Designing an antibody Fv against a CDGSH iron-binding protein

This site on an iron-binding zinc finger CDGSH type domain-containing protein mixes positive charges, hydrophobic side chains and exposed loop backbone. A binder must cover it while compensating the polar groups for the water they lose. All structures and binding outcomes here come from computation, not experiment.

Target: MSMAEETGTAPAVVIKVVDNGPYQVKGPVRLVDHNGEEYELTGRTQLLCRCGNSAKKPFCDGAHVRTGFAATRAVVEAE

Starting Fv: VH: QVQLVQSGAEVKKPGASVKVSCKAFGYTFTSYYIHWVRQAPGQGLEWVGWINPGKGITNYAQKFQGRVTMTRDTSISTAYMELSRLRSDDTAVYYCARMTEDEFIFDIWGQGTMVTVSS VL: DIQMTQSPSSVSASVGDRVTIACRASESIGQDLNWYQQRPGKAPQLLIYAAIILQSGVPSRFSGSGSGTDFTLTINSLQPEDFATYYCQQALKGKSTFGGGTKLEIK

The two are predicted to dock like this:
Amino acid sequence: MSMAEETGTAPAVVIKVVDNGPYQVKGPVRLVDHNGEEYELTGRTQLLCRCGNSAKKPFCDGAHVRTGFAATRAVVEAE
Amino acid sequence: QVQLVQSGAEVKKPGASVKVSCKAFGYTFTSYYIHWVRQAPGQGLEWVGWINPGKGITNYAQKFQGRVTMTRDTSISTAYMELSRLRSDDTAVYYCARMTEDEFIFDIWGQGTMVTVSS
Amino acid sequence: DIQMTQSPSSVSASVGDRVTIACRASESIGQDLNWYQQRPGKAPQLLIYAAIILQSGVPSRFSGSGSGTDFTLTINSLQPEDFATYYCQQALKGKSTFGGGTKLEIK
Repeated sequence: MSMAEETGTAPAVVIKVVDNGPYQVKGPVRLVDHNGEEYELTGRTQLLCRCGNSAKKPFCDGAHVRTGFAATRAVVEAE
Repeated sequence: QVQLVQSGAEVKKPGASVKVSCKAFGYTFTSYYIHWVRQAPGQGLEWVGWINPGKGITNYAQKFQGRVTMTRDTSISTAYMELSRLRSDDTAVYYCARMTEDEFIFDIWGQGTMVTVSS
Repeated sequence: DIQMTQSPSSVSASVGDRVTIACRASESIGQDLNWYQQRPGKAPQLLIYAAIILQSGVPSRFSGSGSGTDFTLTINSLQPEDFATYYCQQALKGKSTFGGGTKLEIK
């Protein structure tokens, strides 16, 4: 958490959309279920399912690899 | 091209000191921690410590406290590791590696410096 | 300090086999775990980060799983170029620690 101490502001949350993989969430977040109850989060990073096939939703379990999930940044073509 | 280039192999006698250099190319040297990791012949990776090149702050593995000093010269983008009171079990390849801040991965490694300690 | 324990220390397998390598942390590290491949005579190279995410260019026969204290690296359909030693590394704290390594020998 050294960045927050250096800037004097709350650290930004970064969500990295991993090519062919999960959303990777870094920074301080609260993750709540449909009923508003919070998930217990540990570590510096959270991996959230994007492929829809995790057995541990909302968390990634690696299913995107074994199912061959394909998703990269969409290119919007002008015309 | 992003790379770390280390100084050449060293042969030392027990009791001597060695200083290995690690020069950074292709990126802002002060923006990444430099870690030192060693590997004895046929053995695993052993973390020695890190230096913050911007601030000069260091952190050493307990095993090396009192024998290792890590420094840097920001004007030439070079990190150094000095290990003193060498003994035969310090024989190893010594790597420098850059650690990314956001993932704590070692994404760029130097080529390694063989340090041999023998009578 | 966080201790990382790898098993097995070595394994022999044939091309086409499925190989599983384990790594255990002495305390929970969430998913802050990285895997490296080291070929003989070379520096280690990143294979997987955040326990599960393949580094760009890594074949999909490699996969990672686990969270908390128990992690695995799996190689499906082993290839001759996978002869190497594999290391886990905890990525929770900047004072890095590695597992003892697993040497994979191809028959």

Numbering is sequential along each chain. Binder residues are marked VH or VL, and unmarked residues are the target's. The baseline is the best design so far.

1. What happens with VH E103Y and VL I53W? In CDR-H3, VH Glu103 hydrogen-bonds to Gln24 and salt-bridges Lys26; in CDR-L2, VL Ile53 contacts Val18, Pro22 and Leu47. Result: Predicted affinity decreases sharply, and the baseline stays. No reliable binding mode emerges, so lost charge and excess bulk are only possible explanations.

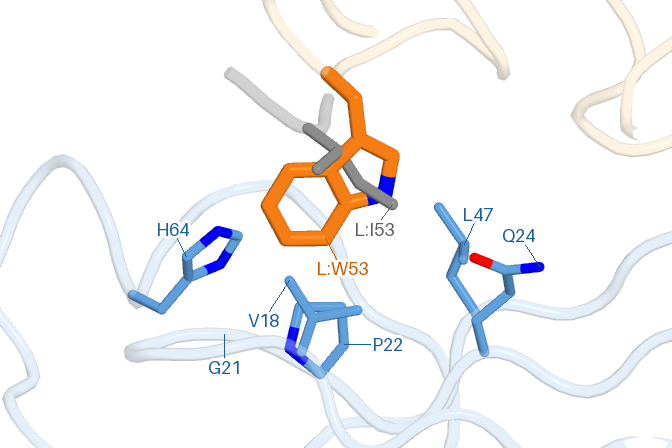
VL I53W near Val18, Pro22 and Leu47, with the old side chain gray, the new orange and target residues blue. In every panel, a dashed line is a polar contact in that particular model; the discussion ignores those that don't recur across predictions.

2. What do VH F104L and VL I52V do? The CDR-H3 phenylalanine lies against Arg44, the CDR-L2 isoleucine against Leu47, Cys60 and Asp61. Result: Computed binding holds level, and neither is kept. In a shifted pose, leucine retains Arg44 while valine meets Cys60, Gly62 and His64, apparently an even trade.

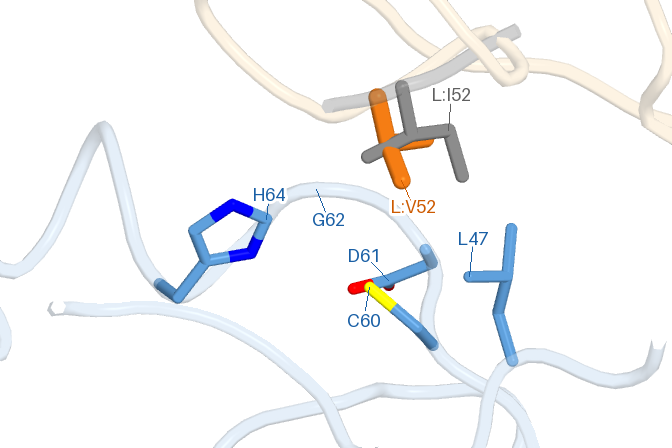
VL I52V with Leu47, Cys60 and His64.

3. How do VL I29S, Q31M and I52N fare? In CDR-L1, VL Ile29 grazes Gly43 and VL Gln31 contacts Leu47, as does VL Ile52. Result: The design scores far below the baseline and is dropped. It cannot be placed reliably; lost hydrophobic packing may contribute.

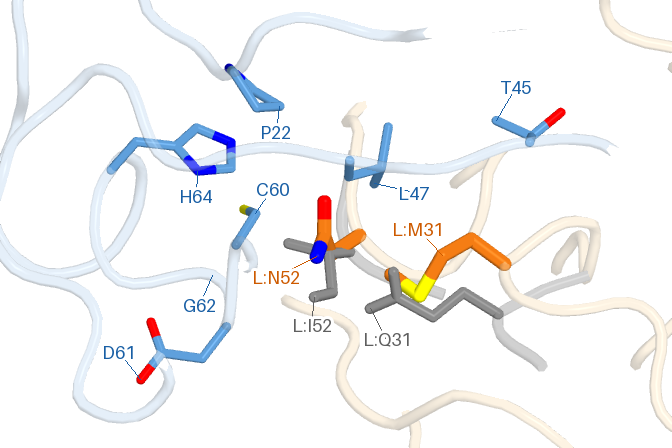
VL I52N and Q31M around Leu47 and Cys60.

4. What follows from VH F104D with VL Q31Y and Y49F? The first two positions contact Arg44 and Leu47 respectively, and framework VL Tyr49 hydrogen-bonds to Lys16. Result: Predicted affinity increases, giving a new baseline. Aspartate salt-bridges Arg44 and bonds to the Met1 backbone. VL Tyr31 covers Gln46 and Leu47 and hydrogen-bonds to the Cys60 backbone. These gains probably outweigh the lost Lys16 bond.

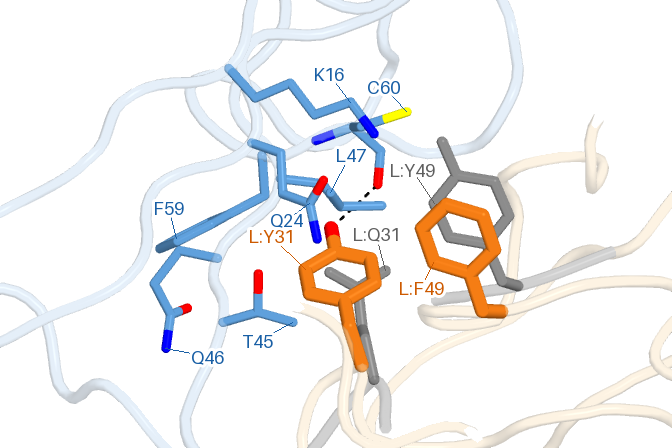
VL Q31Y and Y49F with Lys16, Leu47 and Cys60.

5. Do VL A91V and L92G in CDR-L3 matter? Alanine brushes Arg44, and leucine rests on Gly43. Result: The pair is predicted to be tolerated but is not adopted. Valine makes no lasting contact and glycine only grazes Arg44, suggesting that these side chains contribute little.

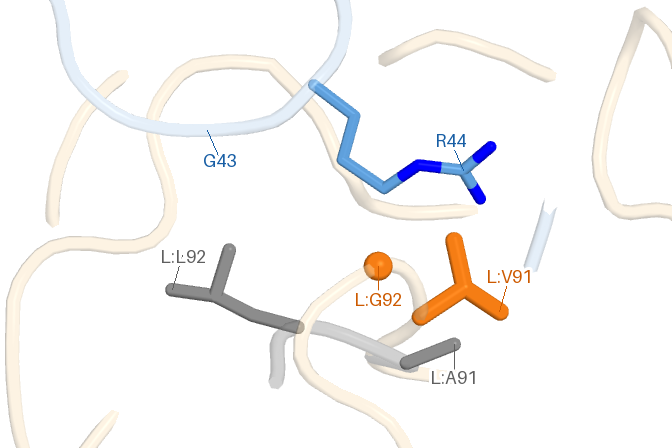
VL L92G and A91V beside Gly43 and Arg44.

6. What if VL A91V accompanies VH T30D in CDR-H1? The old residues skim Arg44 and Met3 respectively. Result: Predicted affinity is essentially unchanged, and the baseline stays. Both contacts remain marginal, which may explain the indifference.

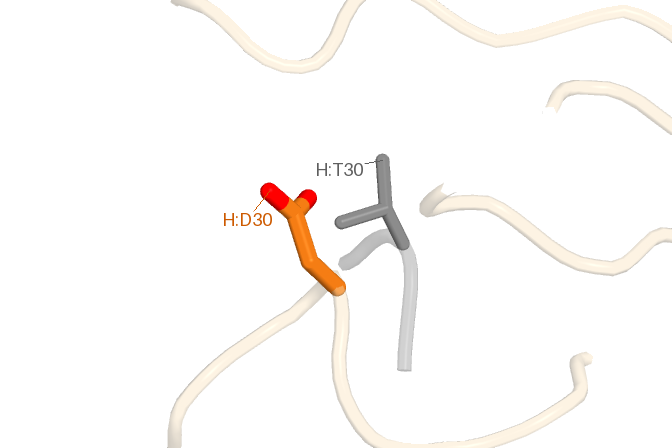
VH T30D, with no target residue close enough to draw.

7. How about VH E103D with VL A91V and G94L? Glutamate engages Lys16, Lys26 and Gln24, while the CDR-L3 residues brush Arg44 and Met1. Result: Computed binding goes up, and all three are kept. Aspartate retains Lys16 and Gln24, valine's backbone bonds to Arg44, and leucine lies against Met1. The added contacts may help, but no substitution is isolated.

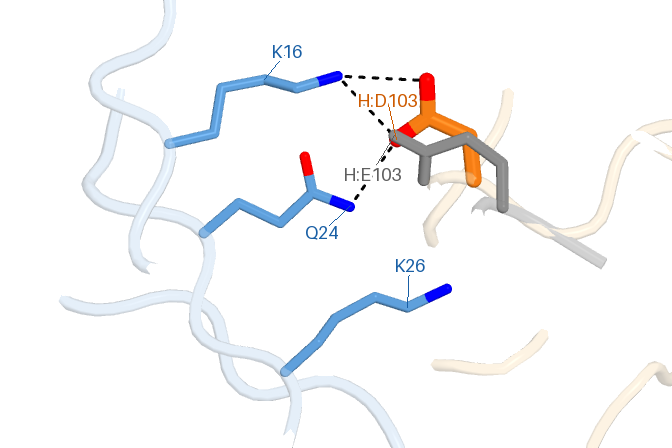
VH E103D with Lys16, Gln24 and Lys26.

8. What comes of VH K55S, VH E101K and VL Y31F? The CDR-H2 lysine grazes Thr7, the CDR-H3 glutamate contacts Ser2 and Met3, and tyrosine bonds to Cys60. Result: The modelled interaction gets weaker, so none is kept. Serine bonds to Glu6, but the new lysine hardly reaches Met1 and phenylalanine loses the Cys60 bond. The missing hydroxyl and charge reversal near a basic surface are plausible costs.

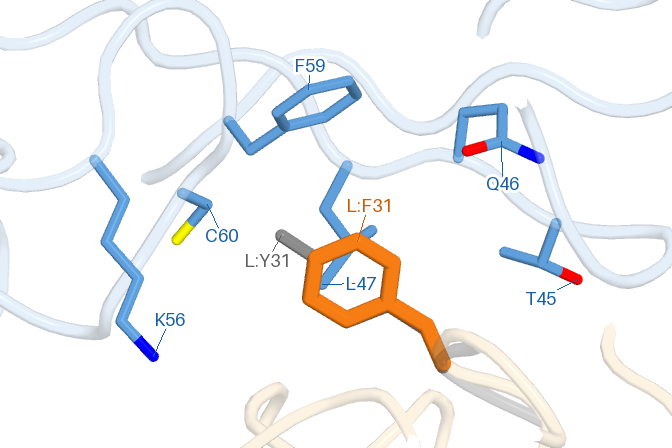
VL Y31F near Leu47, Phe59 and Cys60.

9. What do VH Y33P and VL A50R change? The CDR-H1 tyrosine contacts Met3 and Glu6, and the CDR-L2 alanine sits against Leu47. Result: Computed binding goes down, and the baseline stands. Proline loses Glu6. Arginine hydrogen-bonds to Gln24 and Thr45 but approaches Lys26 and Arg44, which probably repel it.

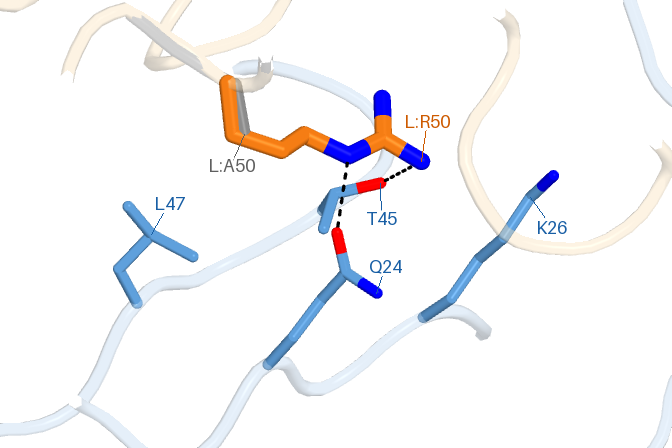
VL A50R among Gln24, Lys26, Thr45 and Leu47.

10. What if VH E101K and VL Y31F come with VH D104G? The first two touch Ser2, Met3 and Cys60 as before, while aspartate salt-bridges Lys26 and Arg44. Result: The set is predicted to be very damaging and is discarded. Glycine forfeits both bridges, and the Cys60 bond disappears. The steeper fall than in trial 8 suggests that VH Asp104 matters, although VH K55S is also absent.

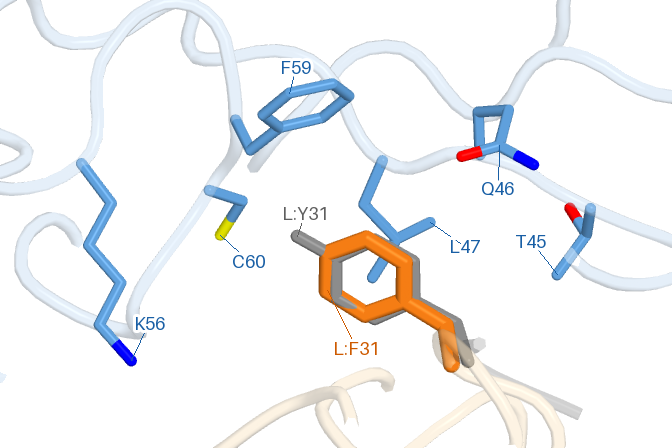
VL Y31F with Gln46, Leu47 and Cys60.

11. How do VL G30L and L92F compare? The CDR-L1 glycine skims Thr42, and leucine contacts Gly43. Result: Predicted affinity decreases greatly, and neither is retained. The new leucine only brushes the Thr42 to Gln46 stretch, phenylalanine stays on Gly43, and VH Asp103 loses its Gln24 bond. Bulk beside this loop may disturb the fit.

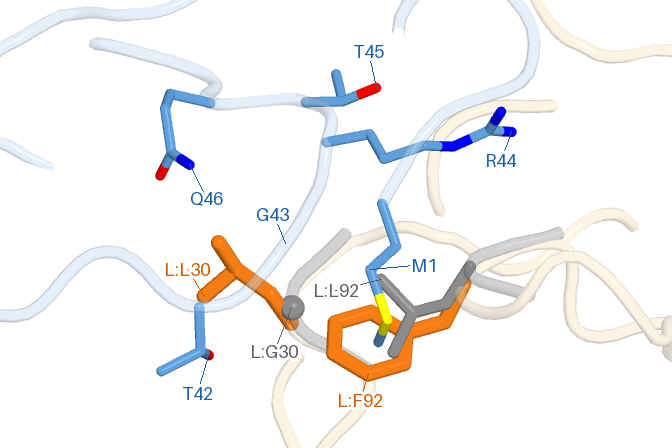
VL L92F and G30L along Thr42, Gly43 and Arg44.

12. What is the effect of VH N52G with VL F49Y and L94F? The CDR-H2 asparagine contacts Met3 and Glu6, phenylalanine grazes Gln24, and leucine covers Met1. Result: The design scores level with the baseline, which stays. Tyrosine restores the Lys16 bond and neighbouring CDR-H2 residues pick up Glu6, perhaps offsetting looser contact with Met1 and Met3.

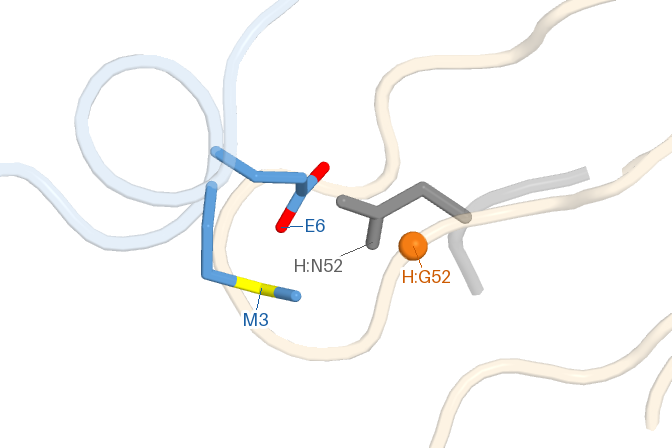
VH N52G near Met3 and Glu6.

13. Where do VH D104Y, VL Y31M and VL V91A lead? Aspartate bridges Lys26 and Arg44, tyrosine contacts Gln46, Leu47 and Cys60, and valine's backbone bonds to Arg44. Result: The design scores below the baseline and is set aside. Alanine keeps the backbone bond, but VH Tyr104 merely lies against Arg44 and methionine scarcely reaches Leu47. The lost bridges and Cys60 bond are likely costs.

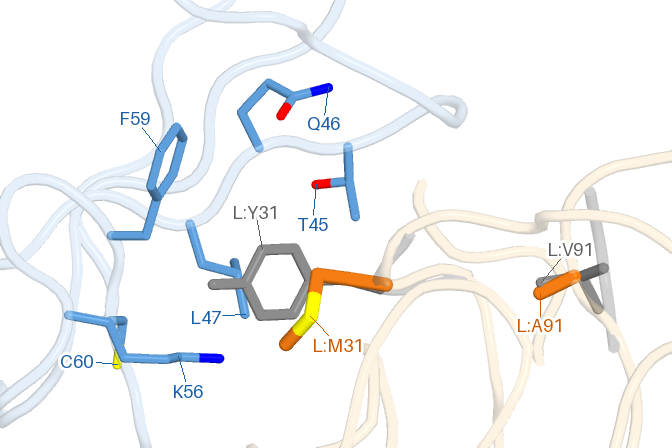
VL Y31M and V91A with Gln46, Leu47 and Cys60.

14. What about VH N52T with VL I29L and I52W? Asparagine contacts Met3 and Glu6, VL Ile29 skims Thr42 and Gly43, and VL Ile52 covers Leu47, Cys60 and Asp61. Result: The modelled interaction gets much weaker, leaving the baseline in place. Threonine keeps Glu6 and leucine stays peripheral. Tryptophan trades Cys60 for Gly62 and His64 while VL Ile53 loses Leu47, suggesting crowding.

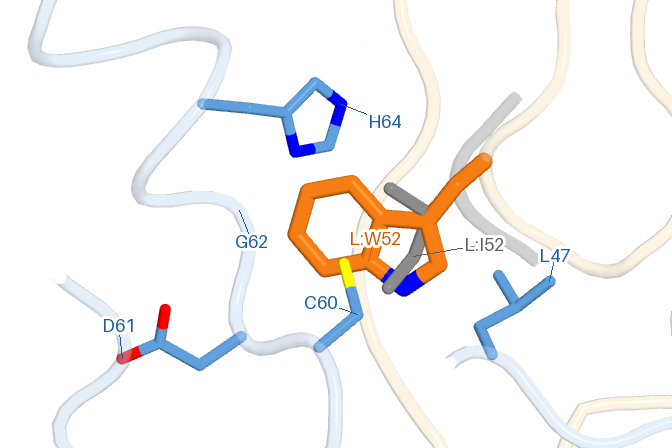
VL I52W beside Leu47, Asp61 and His64.

15. What happens with VH T100D and VL L92G? The CDR-H3 threonine has no lasting target contact, and leucine rests on Gly43. Result: The design scores above the baseline and replaces it. Aspartate makes no steady contact either, glycine grazes Arg44, and VH Asp104 gains packing against Arg44. The contacts explain little, though longer-range attraction to the basic site may contribute.

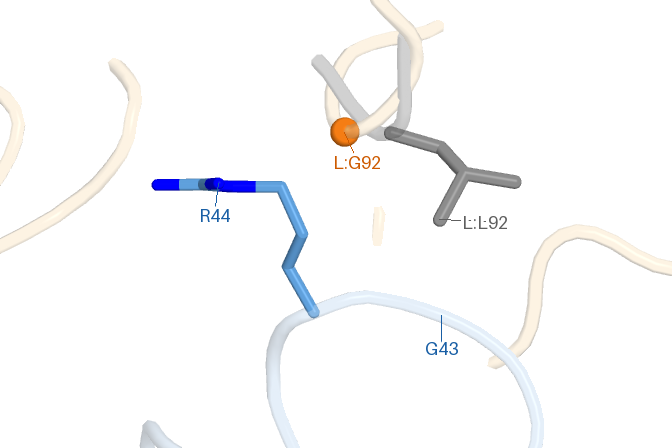
VL L92G next to Gly43 and Arg44.

16. Do VH I57D, VL L54Q and VL G92N make a difference? The first two, in CDR-H2 and CDR-L2, lack steady contacts, and glycine brushes Arg44. Result: Computed binding hardly moves, and none is adopted. Only asparagine reaches the target, lightly at Gly43 and Arg44, consistent with peripheral roles.

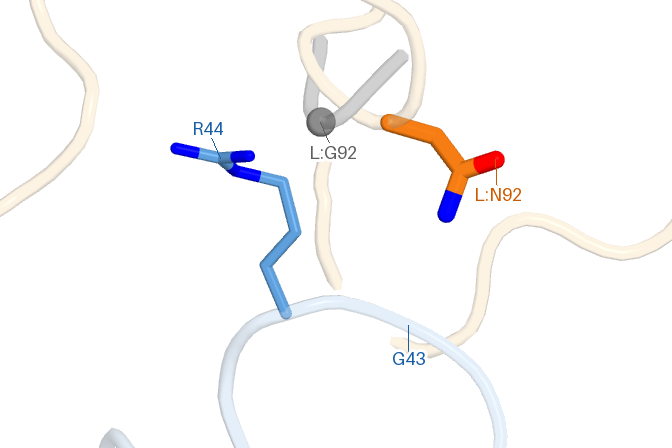
VL G92N by Gly43 and Arg44.

17. How do VL S28D, G30F and L94Y fare? Both CDR-L1 residues skim Thr42, and leucine covers Met1. Result: Computed binding goes down steeply, and the baseline holds. Aspartate bonds to Thr42, tyrosine keeps Met1, and phenylalanine meets Leu41, Gly43, Gln46 and Phe59. Packing is lost elsewhere at Arg44 and Pro22, so added bulk may displace the binder.

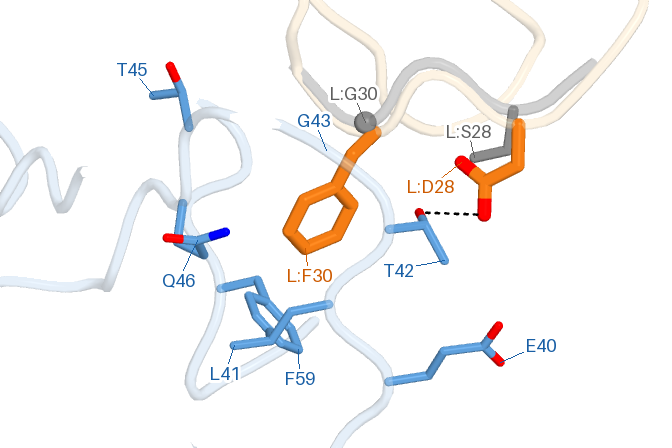
VL G30F and S28D near Leu41, Thr42 and Phe59.

18. What follows from VL S28A, D32Y and F49M? Serine grazes Thr42 and phenylalanine Gln24, while the CDR-L1 aspartate contacts Gly43 and Arg44 and bonds to the Arg44 and Thr45 backbone. Result: Predicted affinity decreases sharply, and none is kept. Alanine and methionine remain marginal. Tyrosine preserves the backbone bonds but loses Arg44 packing, and the CDR-H3 salt bridges rearrange, perhaps because a large neutral ring replaces a small acid.

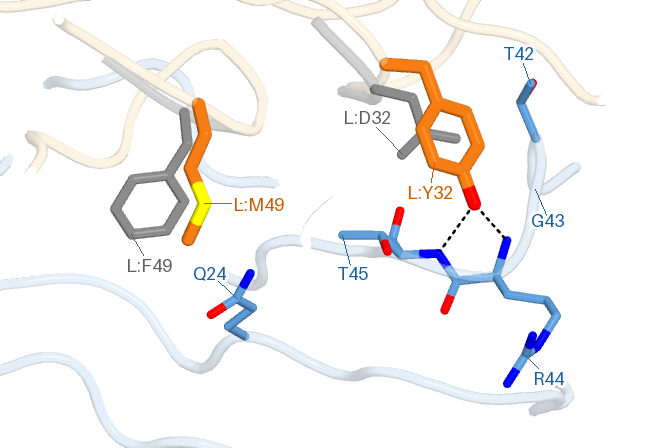
VL D32Y and F49M with Gln24, Arg44 and Thr45.

The best design comes from trial 15, with predicted binding far above the start. It carries VH T100D, E103D and F104D, plus VL Q31Y, Y49F, A91V, L92G and G94L.

Final Fv: VH: QVQLVQSGAEVKKPGASVKVSCKAFGYTFTSYYIHWVRQAPGQGLEWVGWINPGKGITNYAQKFQGRVTMTRDTSISTAYMELSRLRSDDTAVYYCARMDEDDDIFDIWGQGTMVTVSS VL: DIQMTQSPSSVSASVGDRVTIACRASESIGYDLNWYQQRPGKAPQLLIFAAIILQSGVPSRFSGSGSGTDFTLTINSLQPEDFATYYCQQVGKLKSTFGGGTKLEIK

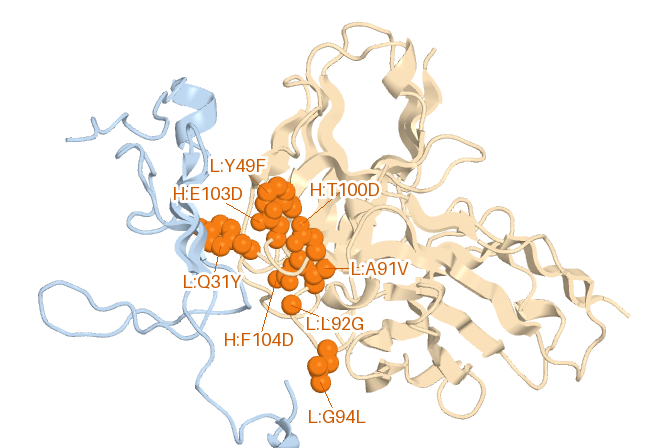
The final complex, with the target pale blue, the binder pale orange and changed side chains as orange spheres.

The predictions favor an acidic CDR-H3, with VH Asp103 facing Lys16 and Gln24 and VH Asp104 bridging Lys26 and Arg44. They favor VL Tyr31, which combines Leu47 packing with a Cys60 backbone bond, and VL Asp32 against the Arg44 and Thr45 backbone. Modest aliphatic side chains suit VL 50, 52 and 53 around Leu47, and VL Leu94 covers Met1.

Designs score lower when they add positive charge near the basic patch, enlarge VL Gly30 or VL Asp32, or put tryptophan at VL 52 or 53. Because the substitutions come in groups, each of these preferences remains an inference.